Mutating a minibinder against a putative transposase

The target was a putative transposase from the Bathymodiolus platifrons methanotrophic gill symbiont.

Target sequence: MDNKPKLPRHHVARQKLCLRATTDYWVNAMDGQPFMVINKAVDPGMIKVIENDILPQLEKRLPTFVNAEELKSDPLLHRFTLVCDRESYSPPFFKRMKAQRVACLTYHKYPGENWPEEEFLPYAVTLSSGEQTQLNLAERGHCLSNGLWVREIRKLSQKGHQTSIIGTDYRSEMIPLAVAMFAR

Starting binder: MSIYIVPDNPETSRRNLEYQLYRLAEEYEEAFEMYQAGENPEEAKKRMKEVSELYKAVFKLYVEARRR

The two are predicted to dock like this:
């Protein structure tokens, strides 16, 4: 079945001031509709923005789609998944998110050694335009330095480069999200 | 920079292999915490190794089952 994740819209607010460096953090639904924009004059880093600004705002705004009884009865459920288009790899951060039943999905910039190319298999992708394409993907589970098990999905490019995404959700639902990130 | 919020949907777990991975991950983390705390560290380390091997084996079965 086609996975048709909507790509983020090109809705990026940029302020180009010669004497000031600012960073905009767009917080979106997966279909590209923005919830909020967080502006930082001095960028403290994505993880701090998530924990200090974004998560507190989301507590006020997200409907309760998964109530406390549902979360208790099914440990595979999460309140939601944070999908980051830039690296927010941090084992301590992932553990803090797990404690709050928040799954994470992020690029991993320095994933270590390449995986054997024979592990990569074709995966059909439907772009938001309707165009069909193909990604070569591989998947492994492994343990981080703090004892937390994660999933890693890699894309193999035509030139042999491997791009890595780390996810903390044990369910297959994270795969379409990773595909949407790779297809950008 | 973009961050996407993807709400989860409630459902009963029907994915036995995914649940087994969750349970193995929890067992590993418990042993890891015992090791870090110095509580029976030799036994904790042995358990970590055993669970790690099981996790990787179950994960391989899980990936293969999804492809069939």
């Amino acid at each position: 079945m086609d996975n048709k994740p909507k790509l983020p819209r090109h809705h990026v607010a940029r302020q180009k001031l010669c004497l000031r460096a600012t960073t905009d953090y767009w917080v979106n639904a997966m279909d590209g509709q923005p919830f909020m924009v967080i502006n930082k004059a001095v960028d403290p880093g994505m993880i701090k923005v998530i924990e200090n600004d974004i998560l507190p705002q989301l507590e006020k705004r997200l409907p309760t789609f998964v109530n406390a009884e549902e979360l208790k009865s099914d440990p595979l459920l999460h309140r939601f998944t944070l999908v980051c288009d830039r690296e927010s790899y941090s084992p301590p951060f992932f553990k803090r998110m797990k404690a709050q039943r928040v799954a994470c999905l992020t690029y991993h910039k320095y994933p270590g050694e390449n995986w054997p190319e024979e592990e990569f298999l074709p995966y059909a992708v439907t772009l938001s335009s309707g165009e069909q394409t193909q990604l070569n993907l591989a998947e492994r589970g492994h343990c981080l330095s703090n004892g937390l098990w994660v999933r890693e999905i890699r894309k193999l490019s035509q030139k042999g480069h491997q791009t890595s995404i780390i996810g903390t959700d044990y369910r297959s639902e994270m795969i379409p999200l990773a595909v949407a990130m790779f297809a950008r | 920079m973009s961050i996407y919020i993807v709400p989860d949907n409630p459902e009963t777990s029907r994915r036995n292999l995914e649940y087994q991975l969750y349970r193995l991950a929890e067992e590993y983390e418990e042993a890891f915490e015992m090791y870090q705390a110095g509580e029976n560290p030799e036994e904790a380390k042995k358990r970590m190794k055993e669970v790690s091997e099981l996790y990787k084996a179950v994960f391989k079965l899980y990936v293969e089952a999804r492809r069939r």

Every structure and binding outcome here came from computational prediction, and none was measured.

Mutant 1. In simulations of the complex, Y19I+F59V bound far more favorably than the starting binder. On binder helix 1, Y19 had rested against target P75, whereas I19 met the neighboring L76. On helix 2, F59 had spread across target E139, R140, G141 and R151, while V59 touched only E139. Elsewhere, binder L21 gained contact with target Y170 and binder E29 with target L148. The smaller side chains may have let the helices settle better, though neither mutation was tested alone. This mutant became the running best.

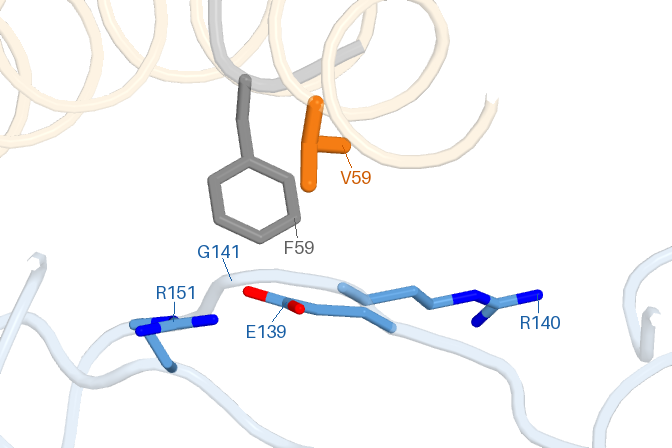
F59V beside target E139, R140, G141 and R151, with the old side chain gray, the new one orange and target residues blue. In every panel, a dashed line is a polar contact in that particular model; the description keeps to bonds found in a majority of the models.

Mutant 2. L21M+E29D was predicted to make the binder much less potent than the running best. M21 kept leucine's contact with target Y170. E29, on helix 1, had formed a salt bridge with target K98, packed against L148 and hydrogen-bonded to the W149 backbone. D29 exchanged all of this for a salt bridge with target K95. Aspartate has the same charge but is one carbon shorter, so reach may have mattered.

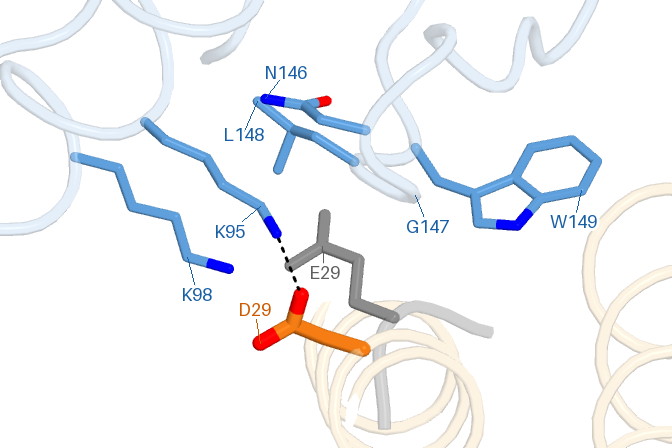
E29D with target K95, K98, L148 and W149.

Mutant 3. The model suggested that S52A+Y55F+V59F+R66A left affinity far below that of the running best. All four mutations lay on helix 2. A52 still touched target W149, and F55 kept tyrosine's contacts with target G141, W149 and Y170. F59 regained its original broad footprint, while A66 gave up arginine's salt bridge with target E139 and its packing against Y123 and I175. Losing that bridge and restoring bulk at 59 were both plausible costs.

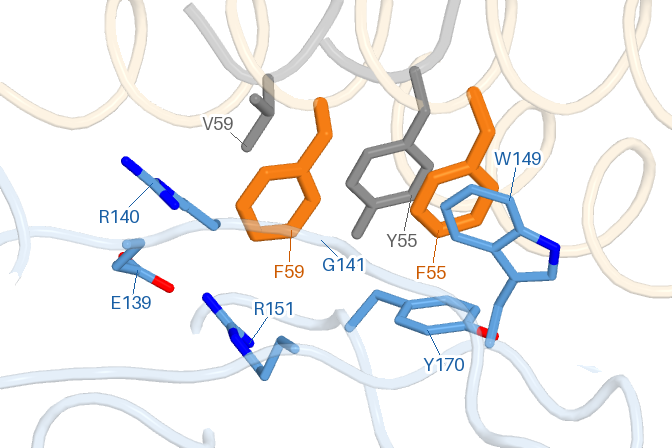
Y55F and V59F with target E139, G141, W149, R151 and Y170.

Mutant 4. Simulated with the target, E18I+Y28T+F32N+E33Q bound far less favorably than the running best. Binder E18 had lain along target Y170, R171 and S172, hydrogen-bonding to the serine's side chain and backbone, which isoleucine's side chain cannot do. Y28 had covered target C143 and W149, F32 had covered N146 and G147, and E33 had only grazed K95. None of the replacements held a steady contact, and the binder shifted. Helix 1 had apparently lost anchors at two separate places.

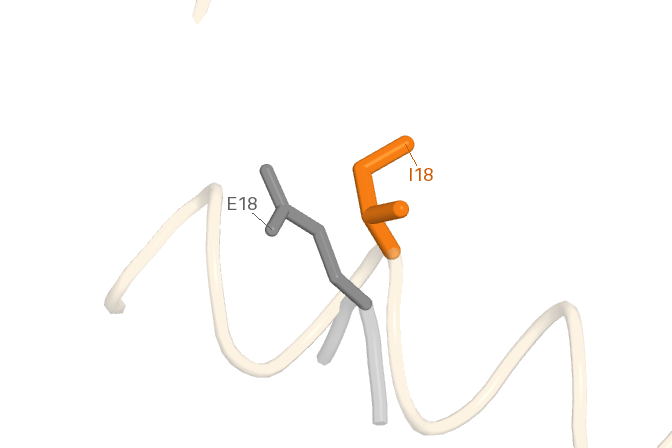
E18I with the old binder laid onto the new pose and no target residue near enough to draw.

Mutant 5. E26M+E29K rendered the binder far less potent in the prediction, and no reliable binding arrangement emerged. Both glutamates had paired with K98 on a target helix. Methionine removed one negative charge and lysine reversed the other, which probably replaced attraction with repulsion near target K95 and K98.

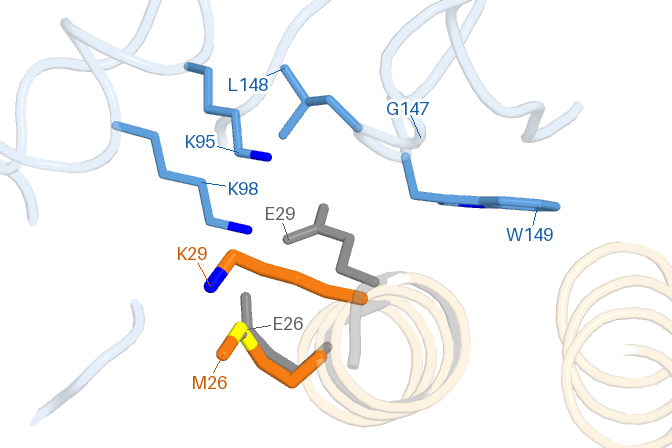
E29K and E26M, laid onto the earlier design's pose, near target K95, K98 and W149.

Mutant 6. According to the model, R14I+Y28F+F32Y+S52A raised affinity above that of the running best. The binder shifted, yet each position kept its partners. I14 only brushed target S172, F28 packed against target C143 and W149, Y32 lay on target N146 and G147, and A52 touched target W149. Removing hydroxyls at 28 and 52 may have suited the tryptophan's largely nonpolar surface, but the contacts did not explain the gain. All four mutations were carried into the new running best.

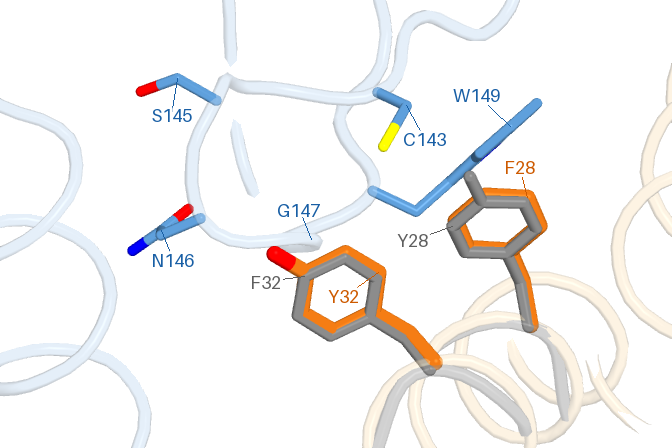
Y28F and F32Y with target C143, N146, G147 and W149.

Mutant 7. In simulations, Y22W+E26A+E29M+R66H bound far less favorably than the running best and could not be placed with confidence. Binder Y22 had fitted against target loop residues P75, L76 and Y170, where tryptophan may have been too large. The other mutations removed both acids facing target K98 and the arginine paired with target E139. Histidine, shorter and mostly neutral, was unlikely to replace that arginine.

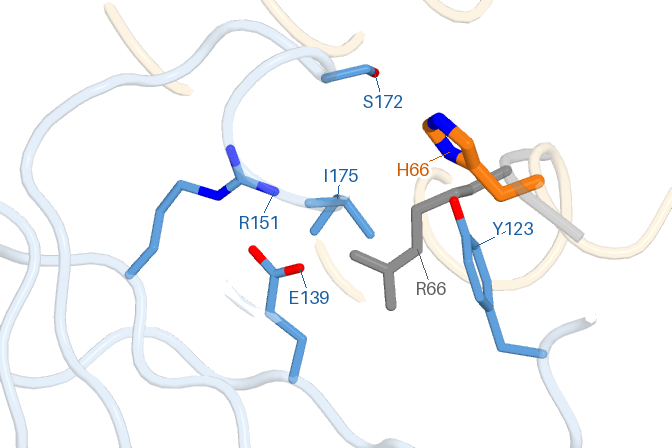
R66H, laid onto the earlier design's pose, near target Y123, E139, R151 and I175.

Mutant 8. L21F+E26D was predicted to leave the binder much less potent. F21 still reached target Y170, but binder Y22 lost its contact with that residue, and binder I19 lost target L76. D26 had no steady partner, whereas glutamate had bridged to target K98. The shorter acid seemed to fall short of the lysine, and the new ring may also have disturbed nearby packing.

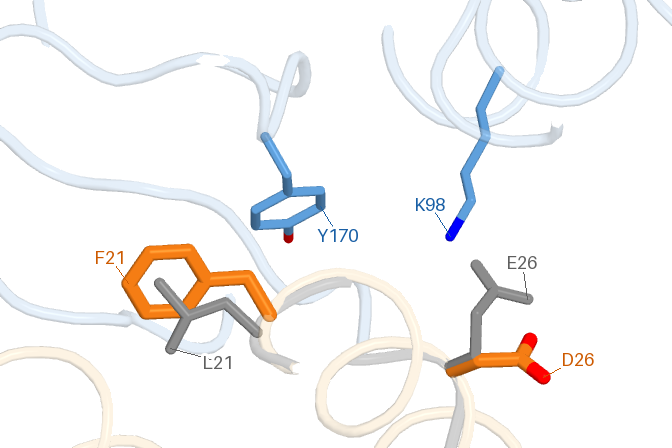
L21F and E26D with target K98 and Y170.

Mutant 9. The model put the affinity of L21F+A52L+E64F+R67F far below that of the running best and found no dependable pose. Binder L21 and A52 had sat against target Y170 and W149, where larger side chains may have caused crowding. E64 had held no steady target contact. R67, at the end of helix 2, had packed against target L121 and hydrogen-bonded to the P122 backbone, a bond that a phenyl ring cannot supply.

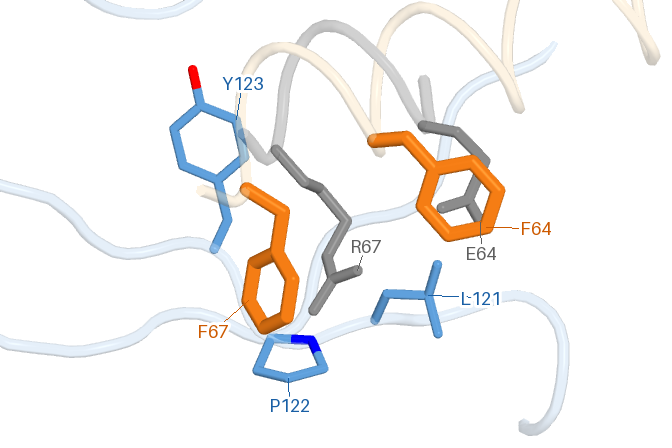
R67F and E64F with target L121, P122 and Y123.

Mutant 10. In the simulated complex, E18H+V59L bound far less favorably than the running best. H18 hydrogen-bonded to the backbone of target Y170 and R171 and touched E173, but lacked glutamate's bonds to S172. L59 extended from target E139 to R140. Binder Y62 traded its bonds to target R151 and S172 for others, and binder R66 lost its bridge to target E139. The new contacts apparently did not make up for the disrupted polar network.

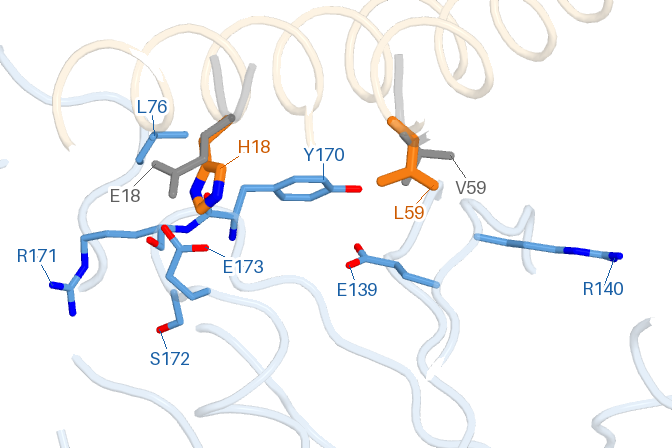
E18H and V59L with target E139, R140, Y170, R171, S172 and E173.

Mutant 11. E18M+L21I made the binder far less potent in the prediction. I21 kept the contact with target Y170, but M18 touched only target E173. Binder Y62 again lost its bond to target R151, and binder R15 lost its salt bridge with target D74. Although E18 sat near the like-charged target E173, every mutant that replaced it fared worse, suggesting that its hydrogen bonds outweighed any repulsion.

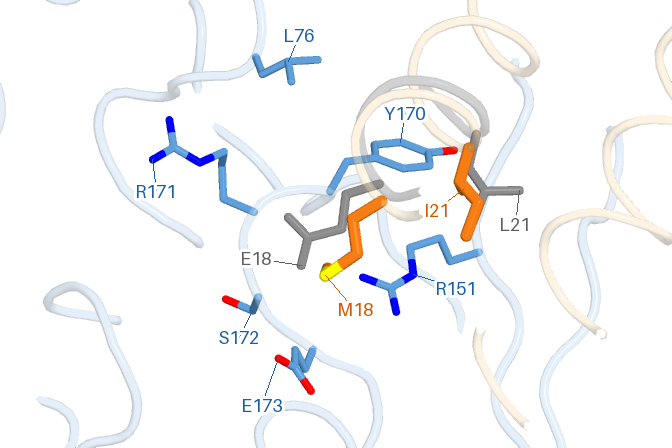
E18M and L21I with target Y170, R171, S172 and E173.

Mutant 12. The model suggested that F28E+E29M+Y55V+R66Y lowered affinity greatly, and it gave no trustworthy arrangement. Binder F28 and Y55 had packed against target W149 from different helices, with Y55 also covering target G141 and Y170. A charged glutamate and a small valine probably could not replace those rings. The mutant also removed the charges that paired binder E29 with target K98 and binder R66 with target E139.

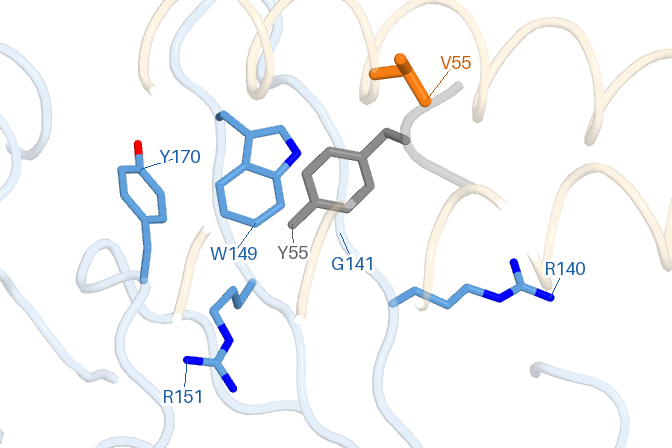
Y55V with target G141, W149, R151 and Y170.

Mutant 13. In simulations, R15W+L21N+Y55M+E64Y bound far less favorably than the running best, with its position left uncertain. Binder R15 had bridged to target D74, which tryptophan could not do. Binder L21 and Y55 had both contacted target Y170, and a polar asparagine and a flexible methionine may have covered that ring poorly. E64 had no steady target contact to lose.

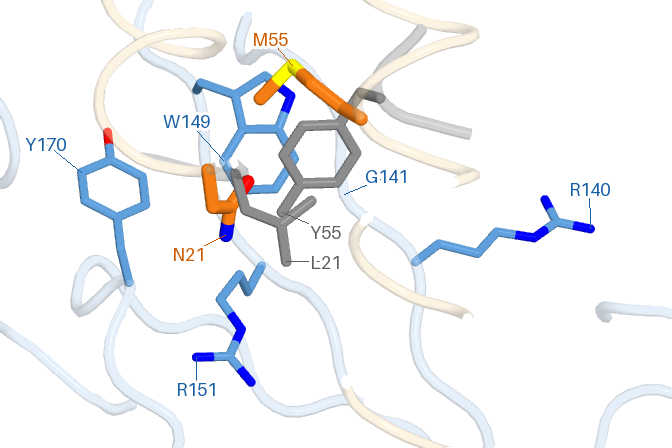
Y55M and L21N with target G141, W149 and Y170.

Mutant 14. L21V+Y22S+E29S+V59R was predicted to render the binder much less potent. V21 still touched target Y170. S22 kept target L76 and hydrogen-bonded to R171, but gave up P75 and Y170. S29 replaced glutamate's contacts with a bond to the target G147 backbone. R59 gained a salt bridge with target E139 and a bond to the Y170 backbone, but approached the positive R151. These polar gains seemingly did not offset the lost packing and the loss of binder E18's bonds to target S172.

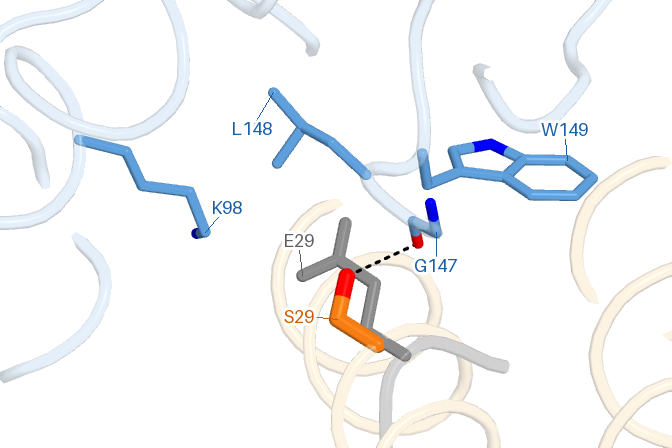
E29S with target K98, G147, L148 and W149.

Mutant 15. The model indicated that Y55R+V63W left affinity far lower than that of the running best. R55 kept target G141 and W149 and bridged to E139, but lost Y170 and came near R151. V63 had scarcely reached the target, whereas W63 met target Y123, L137, E139, I153 and I175. The binder shifted, separating its I19 from target L76 and its A52 from target W149. The added contacts may have come at the expense of the existing fit.

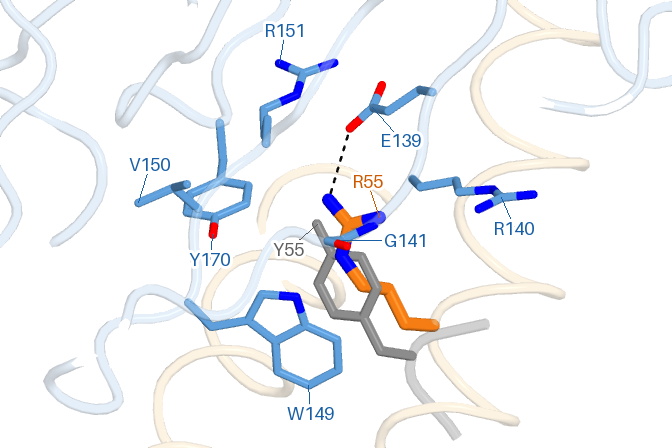
Y55R with target E139, G141, W149, R151 and Y170.

Mutant 16. In the simulated complex, I19K+Y22I+F28V+Y32L bound far less favorably than the running best. Binder I19 and Y22 had held the target loop around L76, while F28 and Y32 had covered target C143, W149, N146 and G147. None of the replacements kept a steady contact, and the binder adopted a different pose. A charge at 19 and smaller aliphatic groups in place of the rings probably stripped helix 1 of much of its packing surface.

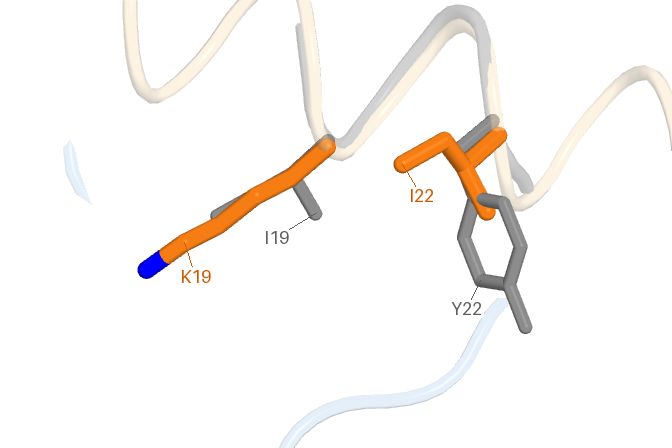
Y22I and I19K with the old binder laid onto the new pose and no target residue near enough to draw.

The best design overall was mutant 6, which carried R14I+Y19I+Y28F+F32Y+S52A+F59V and was predicted to bind far better than the starting binder.

Final sequence: MSIYIVPDNPETSIRNLEIQLYRLAEEFEEAYEMYQAGENPEEAKKRMKEVAELYKAVVKLYVEARRR

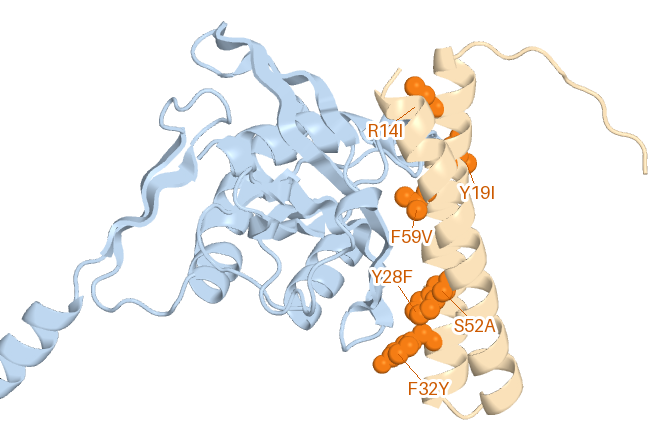
The final complex, with the target pale blue, the binder pale orange and side chains that differ from the start shown as orange spheres.

Because mutations always came in groups, preferences at single positions remained inferences. The predictions favored largely nonpolar packing centered on target W149 and Y170, using aromatic binder residues at 22, 28 and 55, leucine at 21 and alanines at 25 and 52. Beside this patch, they favored isoleucine at binder 19 against target L76, an aromatic ring at 32 over target N146 and G147, and a compact valine at 59 by target E139.

Around that packing, the predictions favored long charged or hydrogen-bonding side chains. Binder E26 and E29 faced target K98, binder R15 paired with target D74, and binder R66 paired with target E139. Binder E18 and Y62 bonded to target S172, with Y62 also reaching R151, and binder R67 bonded to the target P122 backbone. The predictions argued against shortening, neutralizing or reversing the acids facing target K98, replacing binder E18 or R66, exchanging the contacting rings for nonaromatic side chains, and adding bulk at binder 59.